Q: The target is D-ribose pyranase: MKLGRILNKKLNTAIAGMGHGDVLMICDAGFPIPTDEQRIDLALEKDCPTIEQLMDLILSDFCYERVIVASEMKDYNRPLYDFVERTCARCPVEGVPYAQFMAEMPKKAKYIVRSGAFNPYGNIAFVSAIDAPRWWNKEGLVVPDVYKGRA

The starting nanobody, numbered sequentially along its chain, is: QVQLQESGGGLVQAGGSLRLSCAVSGSISSIDTLGWYRQAPGKQREFVASILSDGITHYRDSVKGRFTISRDNAKNTVYLQMNSLKPEDTAVYYCNAYKLIGEFYKRVEEYWGQGTQVTVSS

Modelled complex:
Amino acid sequence: MKLGRILNKKLNTAIAGMGHGDVLMICDAGFPIPTDEQRIDLALEKDCPTIEQLMDLILSDFCYERVIVASEMKDYNRPLYDFVERTCARCPVEGVPYAQFMAEMPKKAKYIVRSGAFNPYGNIAFVSAIDAPRWWNKEGLVVPDVYKGRA
Amino acid sequence: QVQLQESGGGLVQAGGSLRLSCAVSGSISSIDTLGWYRQAPGKQREFVASILSDGITHYRDSVKGRFTISRDNAKNTVYLQMNSLKPEDTAVYYCNAYKLIGEFYKRVEEYWGQGTQVTVSS
Repeated sequence: MKLGRILNKKLNTAIAGMGHGDVLMICDAGFPIPTDEQRIDLALEKDCPTIEQLMDLILSDFCYERVIVASEMKDYNRPLYDFVERTCARCPVEGVPYAQFMAEMPKKAKYIVRSGAFNPYGNIAFVSAIDAPRWWNKEGLVVPDVYKGRA
Repeated sequence: QVQLQESGGGLVQAGGSLRLSCAVSGSISSIDTLGWYRQAPGKQREFVASILSDGITHYRDSVKGRFTISRDNAKNTVYLQMNSLKPEDTAVYYCNAYKLIGEFYKRVEEYWGQGTQVTVSS
């Protein structure tokens, strides 16, 4: 039996396949996911699972370097925005206009994890990182300036 | 159907200025986000600037302080004022519009212009 927290087969497969720069989204229950291939549908019922539950679970096994939300979230869903900012301490939360996010991010995302959340502006994109501490942790390596503070 | 037509591109020396215009067919007030993107040869198209219907603007970091996006709703026109131009600003510049549609605005229509060439010589 797998010992990690994530038990869902499709979600484990998706995370295992994420390369540097690949995009993973978590979305609300109503988000229009473009293709079935991107879809990781975990919605059971209203607010089950929540976006907060999925973030806590996925980020326990996923290394990211950027987090992107709709700019409107900060103003119109402050509780979720504060949760994202607090949880994603690795980098600042980036905002883009909601119309731009909806037009562009689904096309970039490799996988889109659907929650049951009835949560406005409840869509977050993560850009996959390398595990920099382990990446540079070999004898003879010299950490470039761009990675100092991560390694 | 929304149609976008760019104008104002051309050749300019480094440090110079250009003003791009984009004429929008129909009512510009029905558009949620108007913007400018650019594409240099052999590169992916990249975001430059956007302006929301309420006047809030967003900029790519490399153009902040040099470029200004604005809109004139009476003329159905969006502008990109480009100052302190650099050779790396050389690209085809595209006007873009995003319109939220459908019940609860979960879908988006996207519209693009044909592009206008901007060339900055050193």

A: All structures and effects on binding here are predictions, so they may be mistaken.

Q: Is S50H/H58N/E110D expected to enhance or reduce affinity?

A: It is expected to reduce it. In the starting baseline, binder Ser50 grazes target Pro97 and Gln100, binder His58 hydrogen-bonds to target Ser71, and binder Glu110 pairs with target Lys107. The variant has no reliable pose; a bulkier residue 50 or shorter reach elsewhere may be responsible.

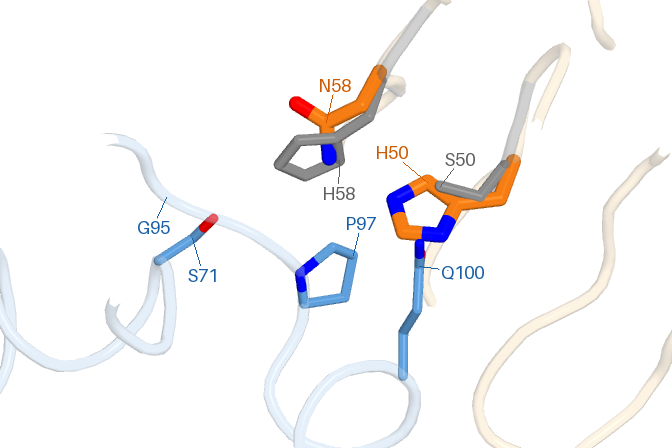
H58N and S50H are overlaid on the baseline pose, with old side chains gray, new ones orange, and target Ser71, Pro97 and Gln100 blue. Only one of the repeated predictions is pictured each time, with dashes for its possible hydrogen bonds; only those that persist from model to model count as bonds in the text.

Q: How does Y98T/Y105L alter the interaction?

A: The predicted interaction is greatly diminished, with no dependable placement. Binder Tyr98 lies along the target helix at Ala99, Gln100 and Ala103 and hydrogen-bonds to its Glu104, a span threonine probably cannot cover. Binder Tyr105 makes a backbone hydrogen bond with the target's own Tyr98.

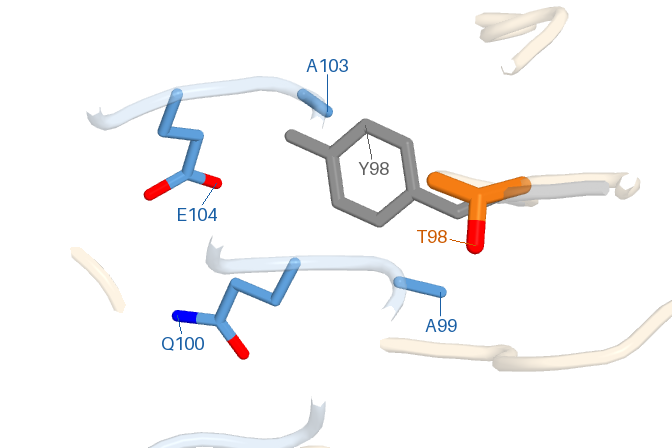
Y98T is overlaid on the baseline pose beside target Ala99, Gln100, Ala103 and Glu104.

Q: Is Y98E/Y105I harmful or helpful to the complex?

A: Very harmful in the prediction, which finds no convincing pose. Both rings disappear, and the new glutamate could be repelled by target Glu104.

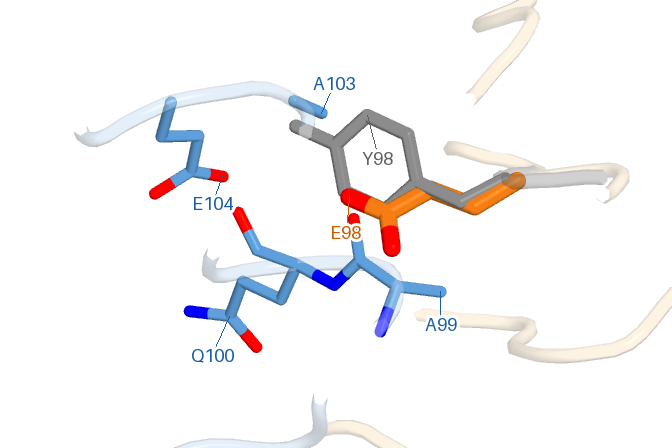
Y98E is placed on the baseline pose near target Ala103 and Glu104.

Q: Is L52V/Y98N/K106R predicted to strengthen or weaken binding?

A: Neither; predicted binding stays about the same. Binder Val52 touches target Pro97 as leucine does, and binder Arg106 preserves lysine's salt bridge to target Asp28. Binder Asn98 retains only target Ala99, while binder Glu110 gains contact with target Ala103. The tyrosine is thus replaceable in this combination.

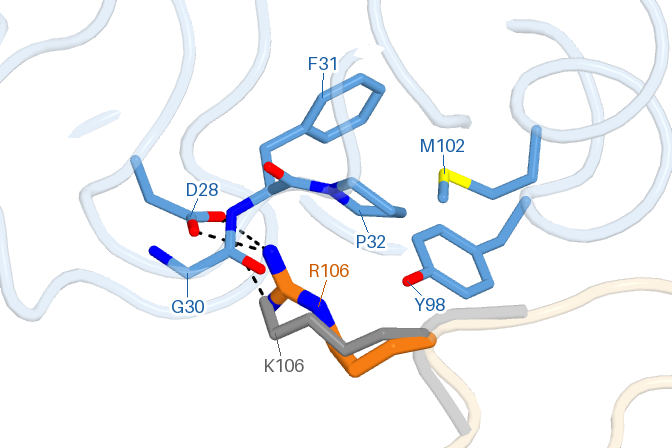
K106R is shown with target Asp28, Gly30 and Pro32.

Q: True or false: H58R/L100F would cost some binding.

A: True, much predicted binding is lost, and the pose is uncertain. In the baseline, binder His58 meets target Ser71 and Pro97, and binder Leu100 rests against target Tyr98 and Ala99. Either replacement might fit poorly.

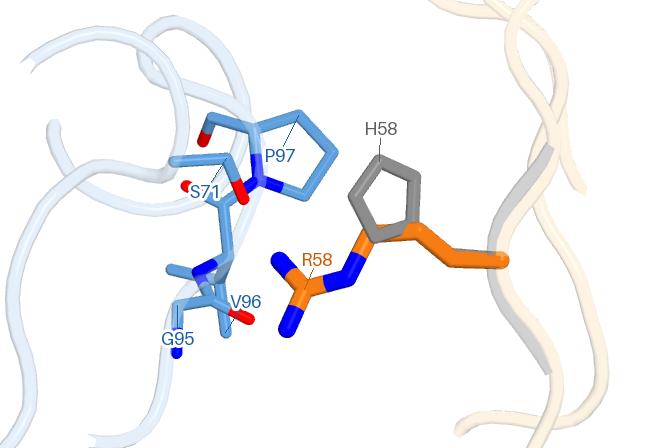
H58R is overlaid on the baseline pose near target Ser71 and Pro97.

Q: Does Y98A/Y105F compromise binding relative to the baseline?

A: Yes, predicted binding suffers badly, with no trustworthy pose. Alanine cannot supply binder Tyr98's broad helix contact or side-chain hydrogen bond, whereas phenylalanine could in principle keep the backbone bond at 105.

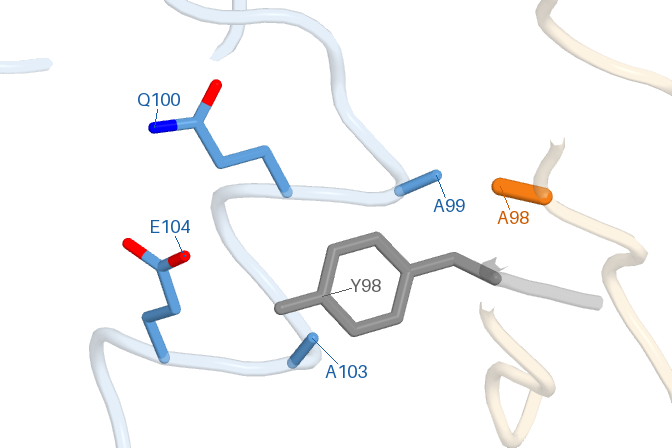
Y98A is shown with target Ala99, Gln100, Ala103 and Glu104.

Q: Should D32N/I101L/K106R raise or lower affinity?

A: It is expected to do neither. Binder residue 32 still only brushes target Ala99, and binder residue 101 has no stable contact either way. Binder Arg106 holds on to target Asp28 and Pro32, though not Gly30, consistent with one positive group replacing another.

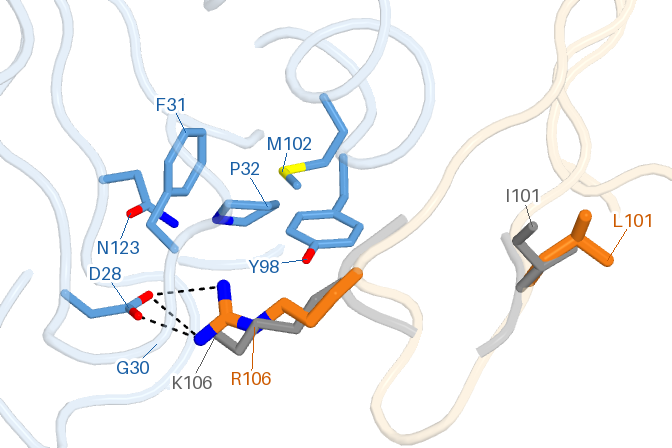
K106R and I101L appear with target Asp28, Pro32 and Tyr98.

Q: What does K106H/E110Q do to the interaction?

A: It sharply diminishes the modelled interaction and leaves the placement unresolved. Mostly uncharged histidine and neutral glutamine probably forfeit the salt bridges to target Asp28 and Lys107.

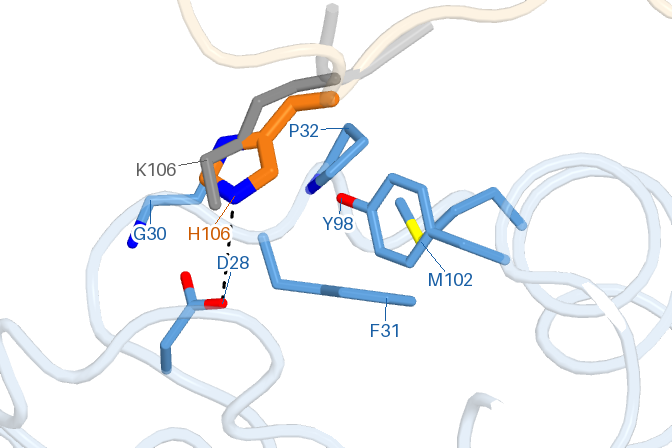
K106H is shown with target Asp28, Gly30 and Pro32.

Q: Does H58Y/K106R help or harm the complex?

A: It is predicted to help, and both substitutions enter the baseline. Binder Tyr58 keeps histidine's hydrogen bond to target Ser71 and contact with Pro97, and now also presses against that serine. Binder Arg106 maintains the bridge to target Asp28. The larger ring may fill the surface better, though its effect is not isolated.

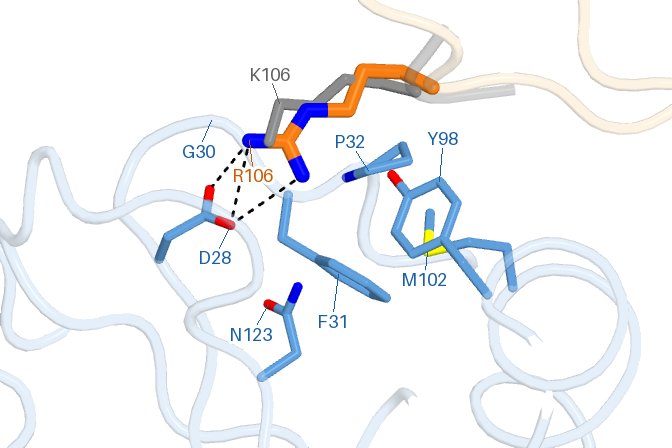
K106R appears with target Asp28, Pro32 and Asn123.

Q: Would Y98W/L100S/R106N strengthen or weaken binding?

A: It is predicted to weaken it greatly, and no clear pose emerges. Serine offers less nonpolar surface to target Tyr98 and Ala99, asparagine has no charge for target Asp28, and tryptophan may miss the bond to target Glu104.

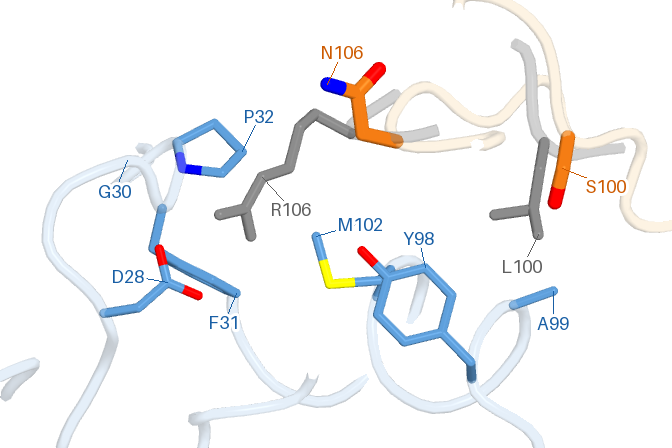
R106N and L100S are overlaid on the baseline pose near target Asp28, Tyr98 and Ala99.

Q: True or false: S50M/R106I/V108W would sacrifice binding.

A: True, the computed loss is large, without a reliable pose. Isoleucine cannot pair with target Asp28. Tryptophan may crowd target Met102 and Ala103, where binder Val108 sits, and methionine adds bulk near target Gln100.

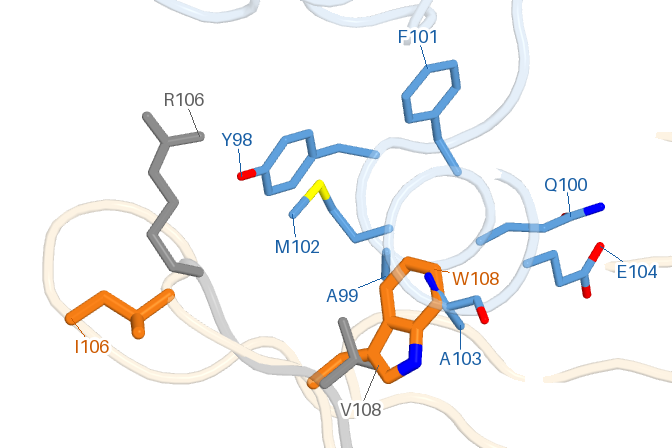
R106I and V108W are placed on the baseline pose beside target Tyr98, Met102 and Ala103.

Q: Does L52T/I56R/Y105F compromise binding?

A: No, it is a large predicted improvement and becomes the baseline. Binder Ile56 has no steady partner, but Arg56 forms a salt bridge with target Asp75. Binder Thr52 still touches target Pro97, and binder Phe105 keeps the backbone bond, which needs no hydroxyl. Binder Thr33 and Tyr58 also gain contacts with target Pro97 and Val96, respectively. The new charge pair plausibly contributes, but the gain belongs to the trio.

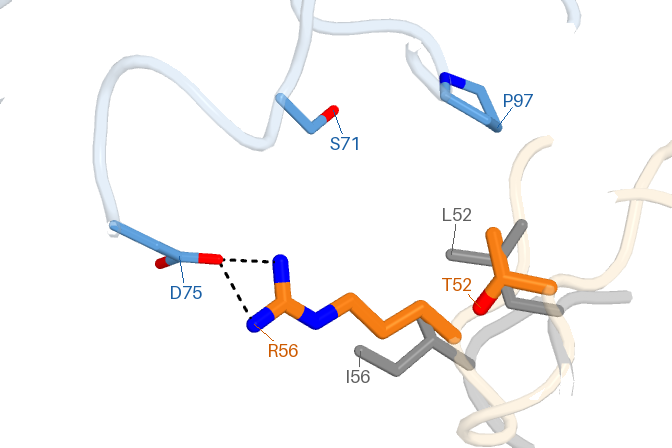
L52T and I56R are shown with target Ser71, Asp75 and Pro97.

Q: Is D32E/T52V expected to enhance or reduce affinity?

A: It is expected to reduce it greatly. Binder Glu32 settles against target Ala99, which aspartate only skims, and binder Val52 keeps target Pro97, while binder Tyr58 loses target Val96. These small shifts do not explain so large a drop.

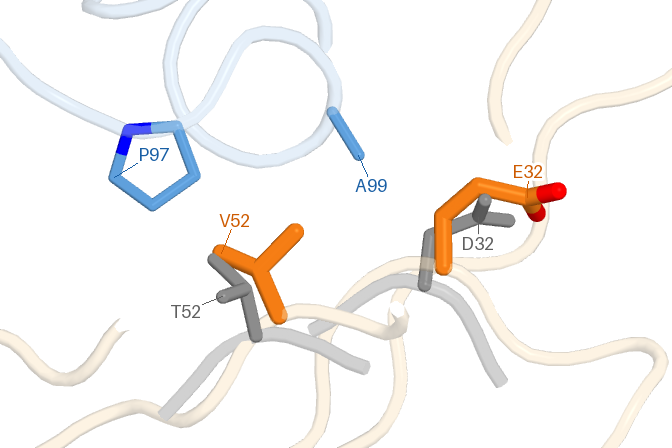
D32E and T52V are shown with target Pro97 and Ala99.

Q: How does T33S/Y98I change the interaction?

A: The predicted interaction is much diminished, with no settled pose. Serine lacks a methyl group that may help binder Thr33 meet target Pro97, and isoleucine's side chain cannot hydrogen-bond to target Glu104.

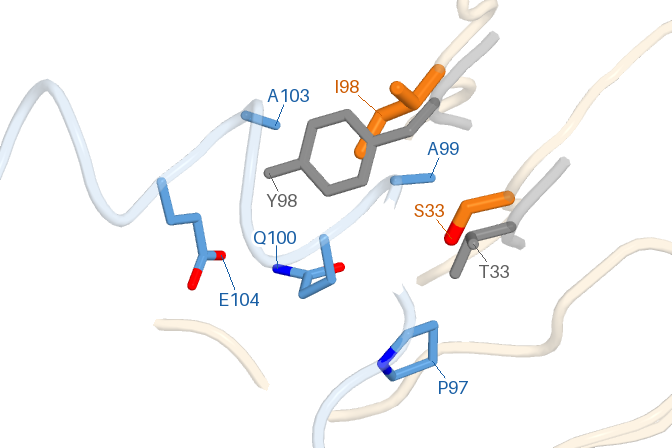
Y98I and T33S appear with target Pro97, Gln100 and Glu104.

Q: Is T52K/Y98I harmful or helpful?

A: Harmful, as modelled. Binder Lys52 keeps target Pro97 and adds a salt bridge to target Glu72, but binder Asp32 now lies near that same negative charge. Binder Ile98 stays on the helix yet loses target Glu104. These costs may outweigh the bridge and some added packing elsewhere.

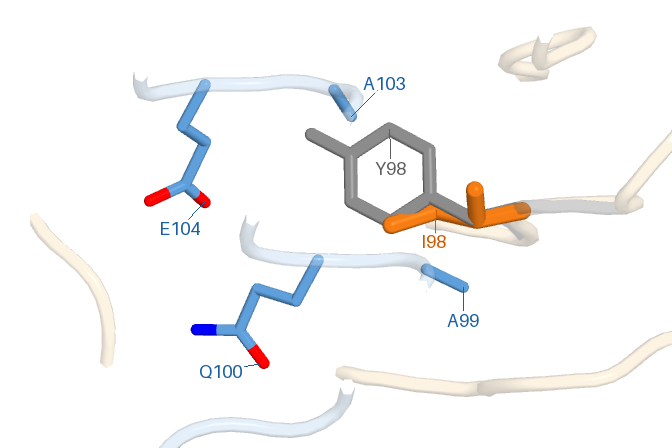
Y98I is shown with target Ala99, Gln100, Ala103 and Glu104.

Q: Is L100F/R106K predicted to strengthen or weaken binding?

A: It is predicted to weaken it severely, leaving the pose in doubt. Lysine reaches target Asp28 in the starting design, so suspicion falls on phenylalanine crowding target Tyr98 and Ala99. Both variants carrying L100F fare badly, although neither isolates it.

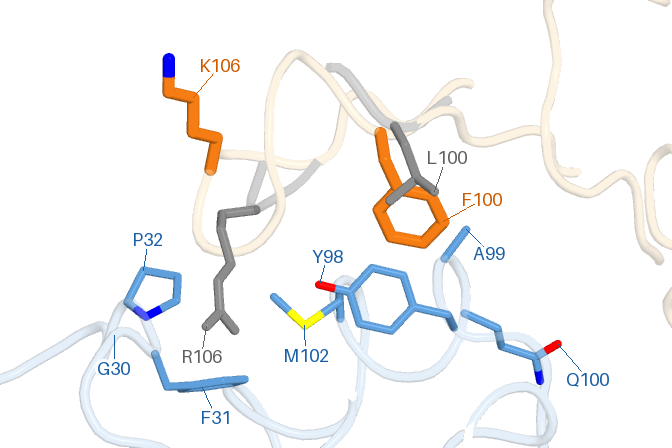
R106K and L100F are overlaid on the baseline pose near target Pro32, Tyr98 and Ala99.

Q: True or false: T52L/Y98N/R106W would cost some binding.

A: True, predicted binding falls steeply, with no credible placement. Binder Leu52 and Asn98 are each tolerated in earlier settings, which suggests trouble from tryptophan removing the charge facing target Asp28. The other substitutions may still contribute.

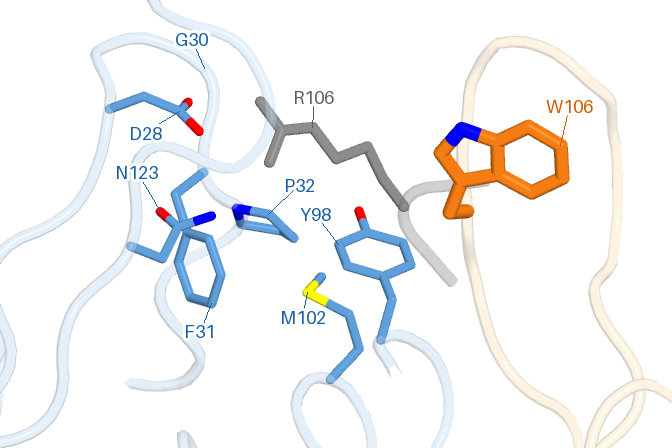
R106W is placed on the baseline pose beside target Asp28, Gly30 and Pro32.

Q: Which design is best overall?

A: The one carrying L52T/I56R/H58Y/Y105F/K106R. It is predicted to bind far better than the start, with moderate confidence in its interface.

Its sequence is: QVQLQESGGGLVQAGGSLRLSCAVSGSISSIDTLGWYRQAPGKQREFVASITSDGRTYYRDSVKGRFTISRDNAKNTVYLQMNSLKPEDTAVYYCNAYKLIGEFFRRVEEYWGQGTQVTVSS

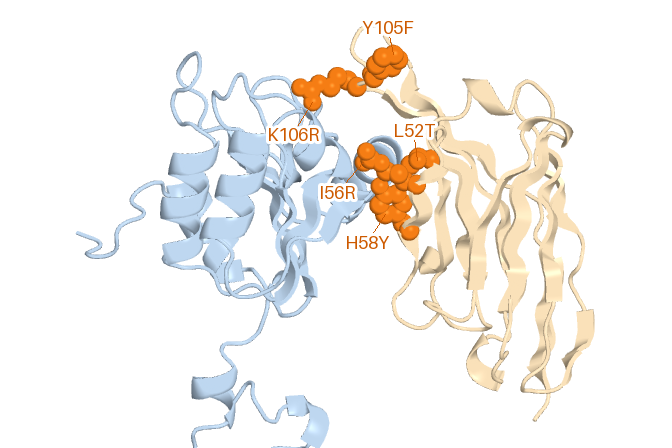
The final complex shows the target in pale blue and the binder in pale orange, with substituted side chains as orange spheres.

Q: What does this target want from a binder?

A: The predictions favor complementary charges around a snug center. Binder Arg56 faces target Asp75, arginine or lysine at binder 106 faces target Asp28, and binder Glu110 faces target Lys107. Around target Pro97, they favor the binder's compact Thr33 and Thr52 with the ring of Tyr58, which also hydrogen-bonds to target Ser71.

Along the target helix, they favor aliphatic binder Leu100 and Val108, binder Phe47 and Ser50 against target Gln100, and binder Tyr37 and Tyr98 hydrogen-bonding to target Glu104. Binder position 105 bonds through its backbone with either phenylalanine or tyrosine.

They argue against removing the positive charge at binder 106, enlarging 50, 100 or 108, and, in most combinations, replacing binder Tyr98. Because every variant combines substitutions, these single-position preferences remain inferences.